Mutating a nanobody against an EF-Ts dimerisation domain protein

The starting design is a nanobody (VHH) modelled against a translation elongation factor EFTs/EF1B dimerisation domain-containing protein. All structures and binding outcomes here are computed predictions, with no experiment behind them. Residues are numbered sequentially along each chain, without an antibody numbering scheme.

Target sequence: MHKVIHTYTHPGGQVGVMVEASCETDFAGRTDVFGTFVHDVALQVAAMAPESVEKLMAQDYVKDGSRTIAGLLAAVKEELKEDCAITRFVRWYTVEETKV

Starting nanobody sequence: QVQLVESGGGLVQAGGSLRLSCAASGSTSSINNVGWYRQAPGKQRELVAVITIFGGIEYADSVEGRSTISSDNAKNTVYLQLSSLKPEDTAVYYCNAVGFDRYDPDTLDFYWGQGTQVTVSS

Predicted starting complex, target first:
Amino acid sequence: MHKVIHTYTHPGGQVGVMVEASCETDFAGRTDVFGTFVHDVALQVAAMAPESVEKLMAQDYVKDGSRTIAGLLAAVKEELKEDCAITRFVRWYTVEETKV
Amino acid sequence: QVQLVESGGGLVQAGGSLRLSCAASGSTSSINNVGWYRQAPGKQRELVAVITIFGGIEYADSVEGRSTISSDNAKNTVYLQLSSLKPEDTAVYYCNAVGFDRYDPDTLDFYWGQGTQVTVSS
């Protein structure tokens, strides 16, 4: 099993996301198909703030609402001929402290 | 550049209802989704509900069955109907809009309103 961590930080520094994904081989993990998918998941998490991996998988993909995140993953698995997964994620959001 | 203005907050008794409004202005054609978040004192801001331009709707577990999010695209306004309100729903409610950067679709823009206070008395 091969695992990777991908991060996304909004250019203004407001939101940061870290996603852990898995595949069977390090060859699959180095493909553009896998890398693009994990980045798109990070954007999805940043945009939609899912509460869990289960909720994330059921979400409509923000770039193309005809597909779910689970559907994107299924397409990646089919192309790579490997089992792949999103295993966990965190989303940090900065809270501007107003002068009280 | 998108500006969001919330309204509809206030004081309500437990079991009551409120409708929050979020009016958007500016470059609204770039918006992908609009959502409501809330923040209670000492807690992190959490998602309440979100609606996408594709009509997708998500609710946080804490408000599912007690809230309805909807949009009026002609007015560039998103609504959150809260019902069966509980004291633990007391928070500042923030409207959020997320869009893709016009020149780089792998980058997101985030817009926030100023917030509207909802206070639920027991």
């Amino acid at each position: 099993m091969h695992k990777v961590i991908h991060t996304y930080t909004h250019p203004g520094g407001q939101v940061g996301v870290m996603v852990e994904a898995s595949c069977e081989t390090d060859f699959a993990g180095r493909t553009d198909v896998f890398g693009t998918f994990v980045h798109d998941v990070a954007l999805q998490v940043a945009a939609m703030a899912p509460e869990s991996v289960e909720k994330l998988m059921a979400q409509d993909y923000v770039k193309d609402g005809s597909r779910t995140i689970a559907g994107l993953l299924a397409a990646v698995k089919e192309e790579l001929k490997e089992d792949c997964a999103i295993t966990r994620f965190v989303r940090w959001y900065t809270v501007e402290e107003t002068k009280v | 550049q998108v500006q969001l203005v919330e309204s509809g907050g206030g004081l309500v008794q437990a079991g009551g209802s409120l409708r929050l409004s979020c009016a958007a202005s500016g470059s609204t054609s770039s918006i992908n989704n609009v959502g409501w978040y809330r923040q209670a004192p000492g807690k992190q801001r959490e998602l309440v509900a979100v609606i996408t331009i594709f009509g997708g709707i998500e609710y946080a577990d804490s408000v599912e069955g007690r809230s309805t999010i909807s949009s009026d695209n002609a007015k560039n306004t998103v609504y959150l109907q809260l019902s069966s309100l509980k004291p633990e729903d007391t928070a500042v409610y923030y409207c959020n809009a997320v869009g893709f950067d016009r020149y780089d679709p792998d980058t997101l823009d985030f817009y926030w309103g100023q917030g509207t206070q909802v206070t639920v008395s027991s």

The nanobody's CDR3 lies along a target helix, where its Val98, Leu108 and Phe110 cover a nonpolar patch formed by the target's Leu43, Ala46 and Ala47. CDR1 and CDR2 gather around the target's Met48, while the binder's Phe54 and Phe100 rest against the target loop from Val62 to Gly65. In the framework, Arg45 and Trp112 hydrogen bond to the target's Tyr93. Each variant is built from, and compared with, the parent sequence, meaning the best design up to that point.

We first try V50T, G56T, D106G and F110W together, and predicted binding drops sharply. In the parent, the binder's Val50 touches the target's Met48, Asp106 forms a salt bridge with the target's Lys63, and Phe110 sits against the target's His10, Val15 and Ala46. The variant has no reliable docked position, so the damage cannot be traced to one mutation.

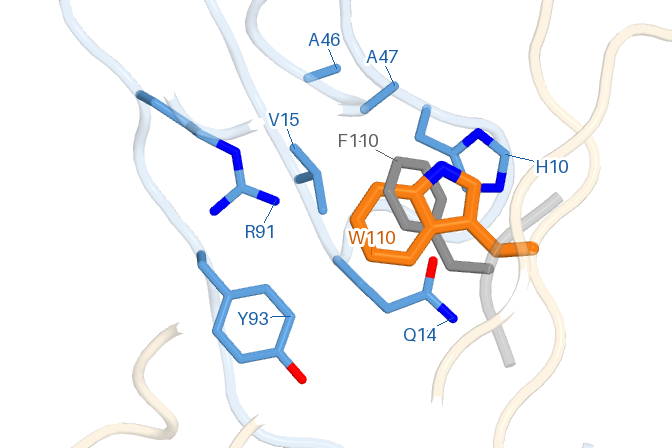
F110W near the target's His10, Val15 and Ala46, with the old side chain gray, the new one orange and target residues blue. Dashes in these pictures mark polar contacts in a single prediction; the description keeps to bonds found in a majority of the models.

Variant G56A has a predicted affinity similar to the parent's. The binder's Gly56 only grazes the target's Asp60, and alanine makes fuller contact. A methyl group offers a carboxylate no hydrogen bond, which may be why nothing is gained. The parent stays.

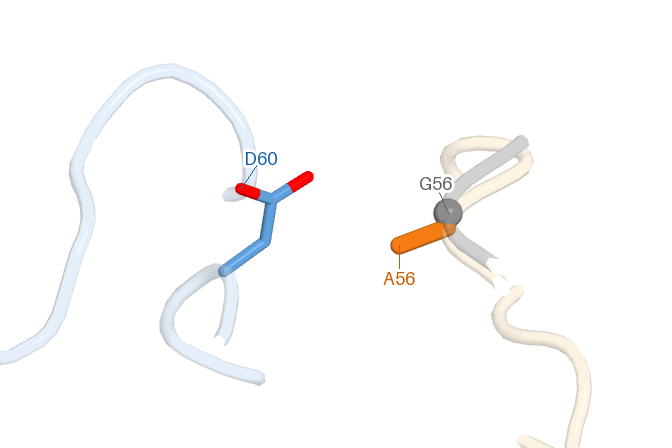
G56A beside the target's Asp60.

If we introduce L108E, the model gives much looser binding. The binder's Leu108 nestles among the target's Tyr8, Leu43, Ala46 and Ala47, with backbone hydrogen bonds to Tyr8 and His10. With glutamate, the nanobody no longer docks convincingly. The likely cause is the cost of stripping water from a charged group in such nonpolar surroundings.

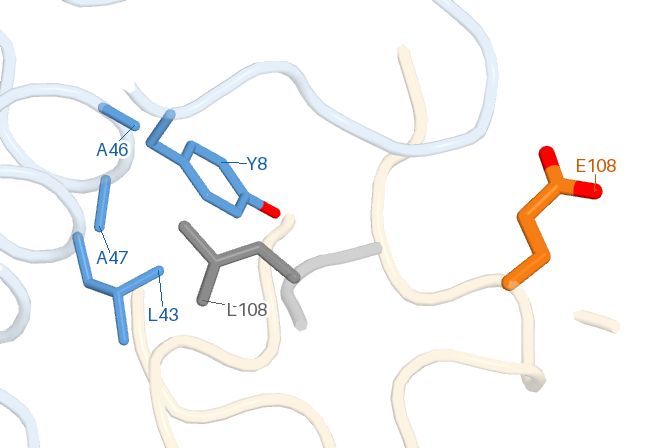
L108E laid onto the parent's pose, with the target's Tyr8, Leu43, Ala46 and Ala47.

Next come N32Q, F54E, E58P and D106Y, and predicted binding worsens greatly. The parent uses Asn32 to hydrogen bond to the target's Val62 backbone, Phe54 to cover the target's Asp64 and Gly65, and Asp106 to pair with the target's Lys63. Glutamate near Asp64 could be repelled, and proline could distort CDR2, but with no trustworthy pose these remain guesses.

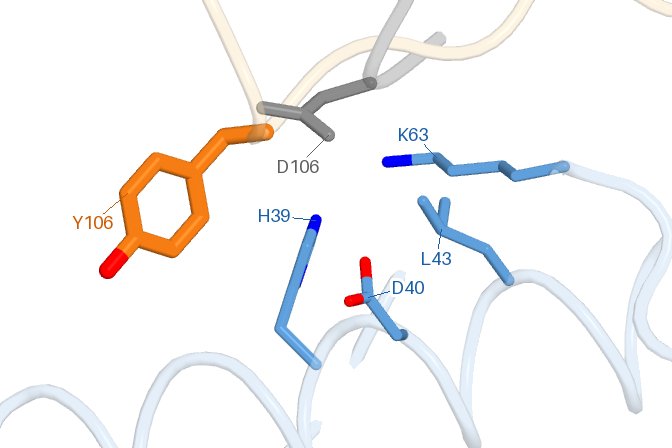
D106Y with the target's His39, Asp40, Leu43 and Lys63.

In silico, the affinity of the variant with T28V, N33T, I57T and T107P declines steeply. Binder positions 28 and 57 make no steady target contact before or after. Thr33 keeps the target's Met48 and adds Val62, and Pro107 still touches the target's Pro11. Although the binder's Leu108 leaves the target's Ala46 and Asn32 loosens against Val62, the contacts do not explain so large a fall.

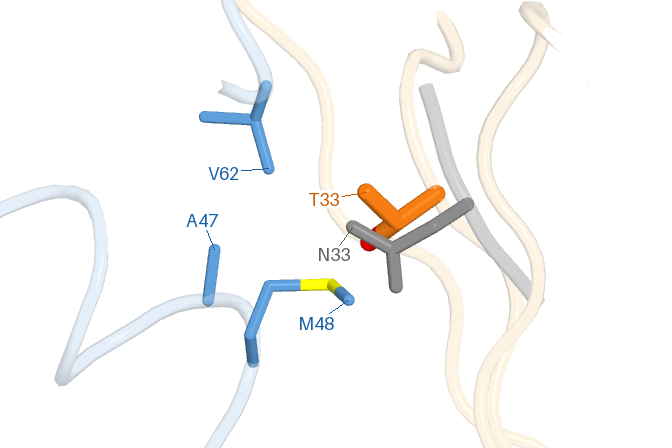
N33T with the target's Ala47, Met48 and Val62.

With Y59K, F100N, P105S and F110W, predicted binding holds steady. The binder's Asn100 gives up most of the contact that phenylalanine made with the target's Val62 and Lys63, and Trp110 trades the target's His10 for Ala47. The pose shifts, losing contacts with the target's Met48 while framework residues gain others, which may compensate. Tryptophan at 110 is thus tolerable in at least one setting, but the parent stays.

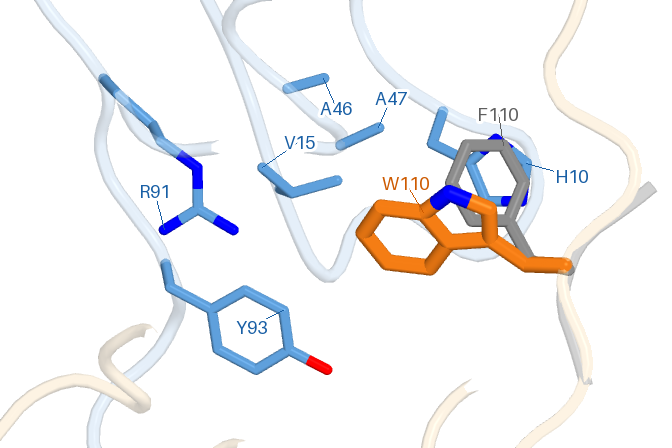
F110W with the old binder laid onto the new pose, near the target's His10, Val15, Ala46 and Ala47.

The variant carrying N33V and G56S has higher predicted affinity. The binder's Val33 reaches the target's Val62 as well as Met48, a good chemical match for both. Ser56 hydrogen bonds to the target's Asp60, which alanine could not do. Either mutation or both may be responsible, and the gain comes even though the binder's Asp106 loses its salt bridge. This becomes the parent sequence.

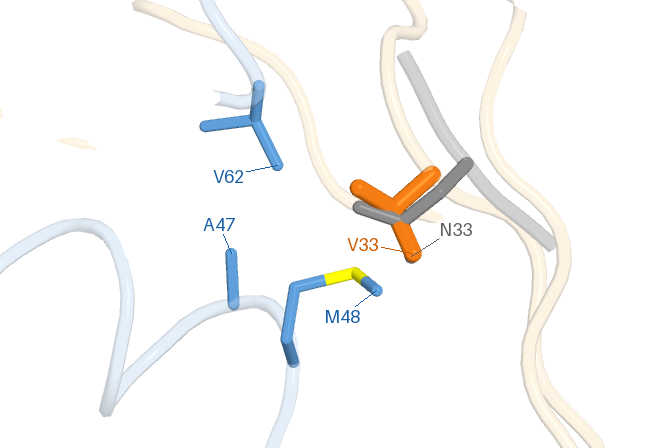
N33V with the target's Ala47, Met48 and Val62.

If we introduce L108Y, we see looser modelled binding. The binder's Tyr108 keeps the target's Leu43 and Ala47, but leaves Ala46 and extends to Val62 and Lys63. Meanwhile the binder's Asn32 and Phe100 lose their hold on that same Val62. The larger ring seems to crowd out its neighbours, so a longer reach need not mean a better fit.

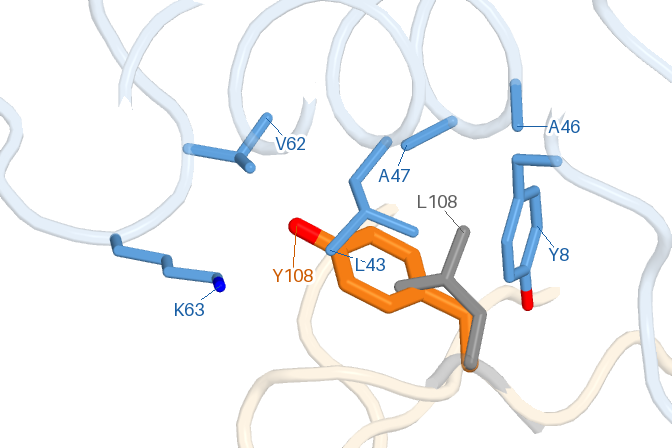
L108Y with the target's Leu43, Ala46, Ala47, Val62 and Lys63.

The next mutation is F100Y, and predicted binding improves. The binder's Tyr100 touches the same target residues as phenylalanine did, Leu43, Val62 and Lys63, and a few contacts elsewhere disappear. The hydroxyl may suit a partly exposed site, but it forms no identified hydrogen bond to the target, and the contacts leave the gain unexplained. F100Y joins the parent sequence.

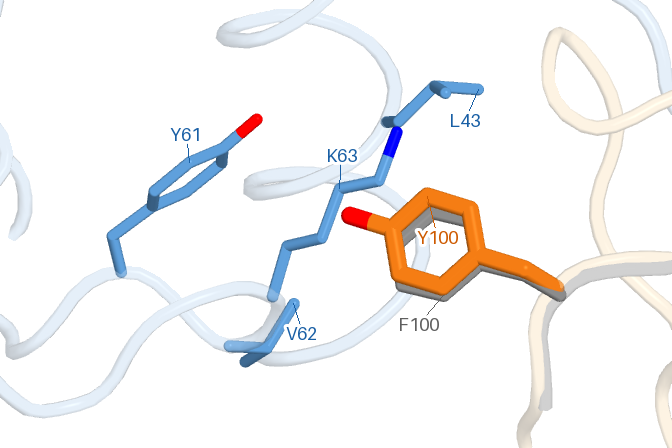
F100Y with the target's Leu43, Val62 and Lys63.

Computed affinity for the variant with I53K, E58D, G99M and T107S improves over the parent's. The binder's Asp58 hydrogen bonds to the target's Gln59, which glutamate only brushed. Ser107 exchanges threonine's contacts with the target's Tyr8 and Pro11 for a hydrogen bond to Tyr8. Lys53 and Met99 have no steady target contact, so any effect of theirs is probably indirect. The credit cannot be divided, and all four are carried forward.

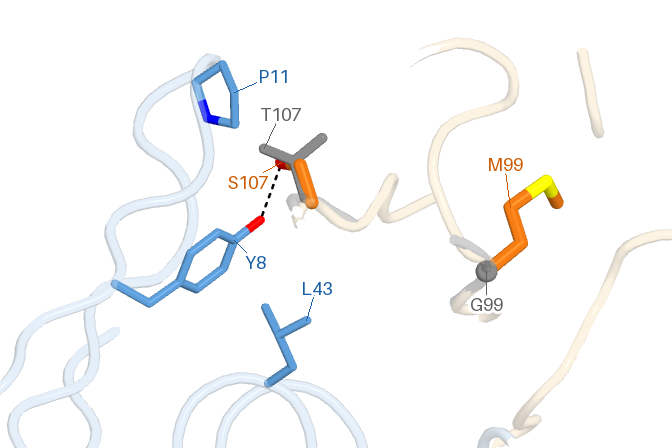
T107S and G99M, with the target's Tyr8, Pro11 and Leu43.

Trying F54Y leaves binding steady, according to the model. The binder's ring still lies over the target's Lys63, Asp64 and Gly65, and tyrosine adds a hydrogen bond to the Lys63 backbone. That bond may only repay the water it displaces. The parent keeps Phe54.

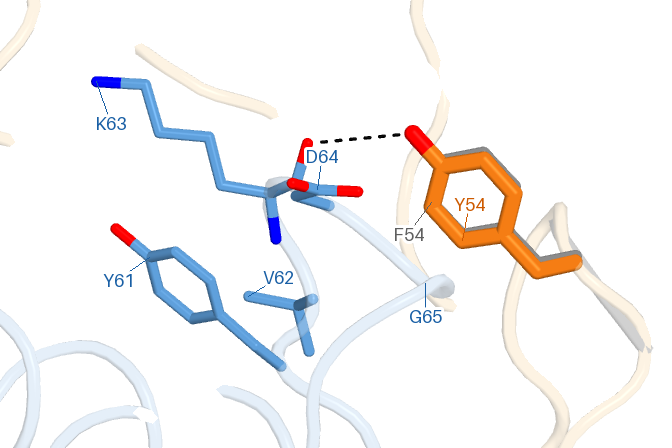
F54Y with the target's Lys63, Asp64 and Gly65.

For variant V34T, F54G, Y100F and S107D, predicted affinity is lower. The binder's Gly54 loses all steady contact with the target loop, and Asn32 and Val33 let go of the target's Val62. Asp107 retains the hydrogen bond to the target's Tyr8, and position 34 stays out of contact. Removing the ring at 54 and undoing the favorable F100Y are both plausible causes.

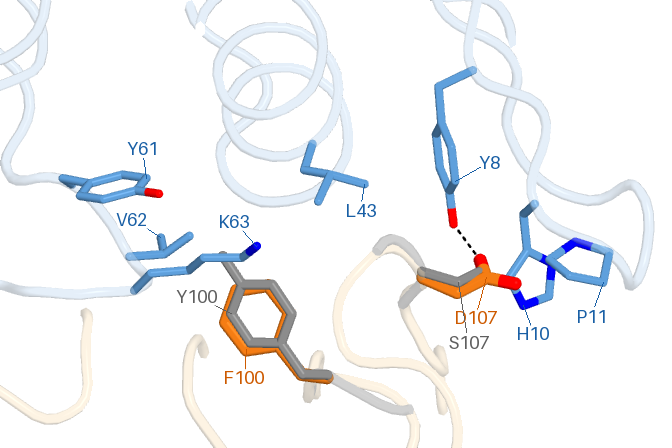
Y100F and S107D, with the target's Tyr8, Pro11, Val62 and Lys63.

If we combine F54L and L108Y, the prediction is far looser binding. The binder's Leu54 just skims the target's Gly65, where phenylalanine spanned the stretch from Lys63. Tyr108 again comes with the loss of the Asn32 and position 100 contacts to the target's Val62. The fall exceeds that for L108Y alone, hinting that the ring at 54 matters, although the parent has changed since then.

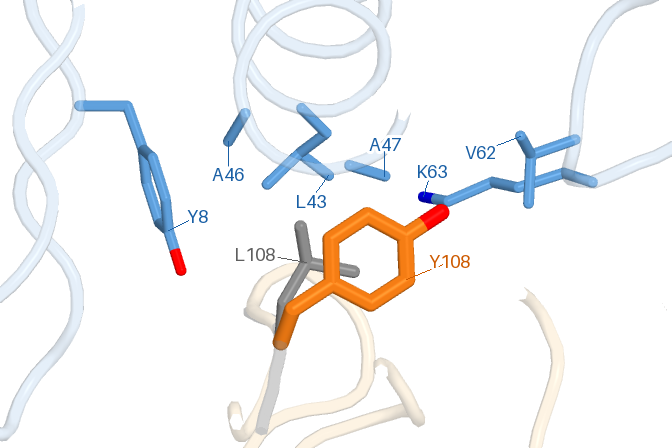
L108Y with the target's Leu43, Ala47, Val62 and Lys63.

Now come Y59F, D106G, S107N and L108M, and predicted binding worsens. Their hydrogen bonds, to the target's Lys55, His39 and Tyr8, all survive, and the binder's Met108 adds contact with the target's Ala47. However, Gly106 has no side chain to lean on His39, and the binder's Asn32 loses its bond to the target's Val62. Glycine and methionine may also make CDR3 more flexible, but no single cause is isolated.

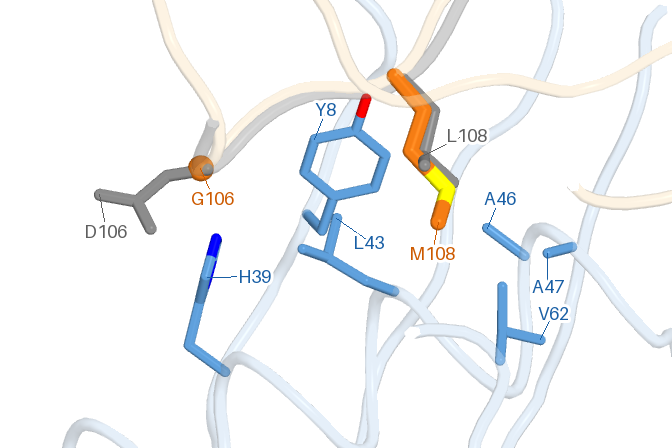
L108M and D106G, with the target's Tyr8, His39, Leu43 and Ala47.

In silico, the D58E variant's affinity is on par with the parent's. This reversal removes the hydrogen bond to the target's Gln59, leaving only faint contact there and with Met48. The bond appears dispensable, which suggests that the earlier gain owed more to I53K, G99M or T107S. The parent keeps Asp58.

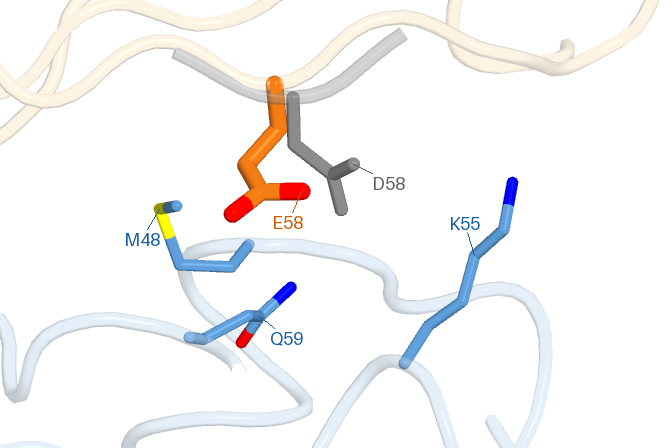
D58E with the target's Met48, Lys55 and Gln59.

When we try Y100R, modelled binding drops. The binder's Tyr100 lay against the target's Val62 and Lys63, whereas arginine hydrogen bonds to the target's backbone at Met48 and Ala49 in a different pose. A positive charge may be unwelcome beside Lys63, and the new bonds apparently do not make up for the original arrangement.

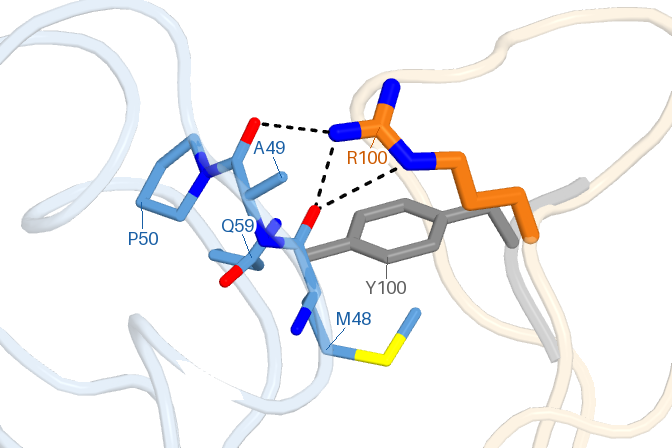
Y100R with the old binder laid onto the new pose, near the target's Met48 and Ala49.

The variant pairing D58E with V98F has much lower predicted affinity. Since D58E alone is neutral, V98F is the likely cause. The binder's Val98 touches only the target's Ala47, while phenylalanine spreads to Val15 and Ala46, and the binder's Phe110 loses Ala46. The new ring seems to compete for space that is already filled.

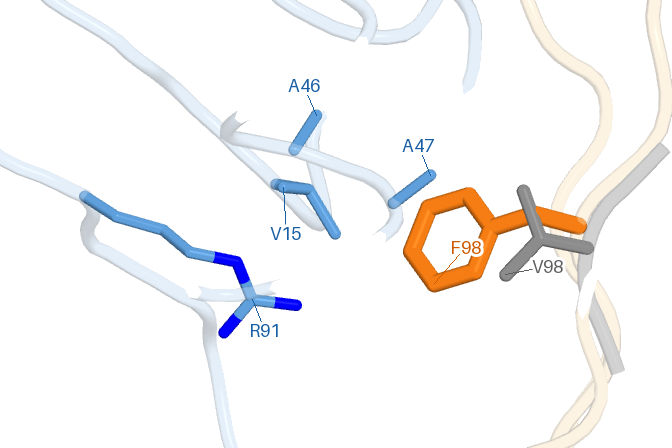
V98F with the target's Val15, Ala46 and Ala47.

If we introduce T52I and S107F, the model predicts much looser binding. The binder's Ile52 keeps the target's Met48 and brings a nonpolar group against Asp60. Phe107 touches the target's Tyr8 and Pro11 but forfeits serine's hydrogen bond. The binder's Asn32 loses its bond to the target's Val62, and Phe54 and Tyr100 lose contacts on the same loop. Added bulk at either position could be unseating the nanobody.

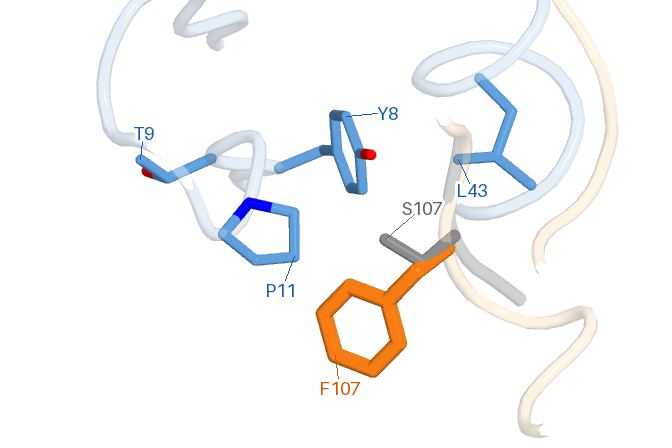
S107F with the target's Tyr8, Pro11 and Leu43.

The best design is therefore the last parent sequence, carrying N33V, I53K, G56S, E58D, G99M, F100Y and T107S. Its predicted binding is far better than the starting design's, and its interface is modelled with confidence.

Final nanobody sequence: QVQLVESGGGLVQAGGSLRLSCAASGSTSSINVVGWYRQAPGKQRELVAVITKFGSIDYADSVEGRSTISSDNAKNTVYLQLSSLKPEDTAVYYCNAVMYDRYDPDSLDFYWGQGTQVTVSS

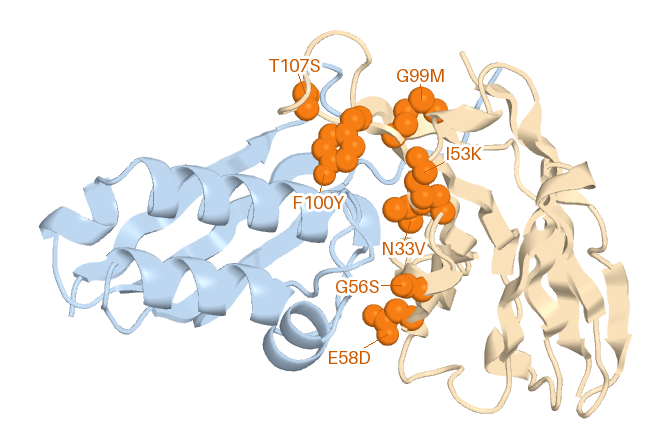
The final complex, with the target pale blue, the binder pale orange and the side chains that differ from the start as orange spheres.

The predictions favor a binder that covers the target's nonpolar helix patch with closely fitting side chains: leucine at 108 against Leu43, valine at 98 against Ala47, and Phe110 beside Val15 and Ala46. Around the target's Met48, the best design uses the compact Val33, Val50 and Thr52. Along the target's Val62 to Gly65 loop, the predictions favor an aromatic ring at binder position 54 and tyrosine at 100. The hydrogen bond from the binder's Asn32 to the target's Val62 backbone looks worth preserving, since it disappears in many of the weaker variants.

Small polar side chains appear to suit the edges, with the binder's Ser56 facing the target's Asp60 and Ser107 facing Tyr8, though neither was tested alone. Position 58 accepts either acidic residue. The predictions disfavor glutamate at 108, arginine at 100, and large rings at 98 or 108. On this target, extra contacts are not expected to help when they displace ones the binder already makes.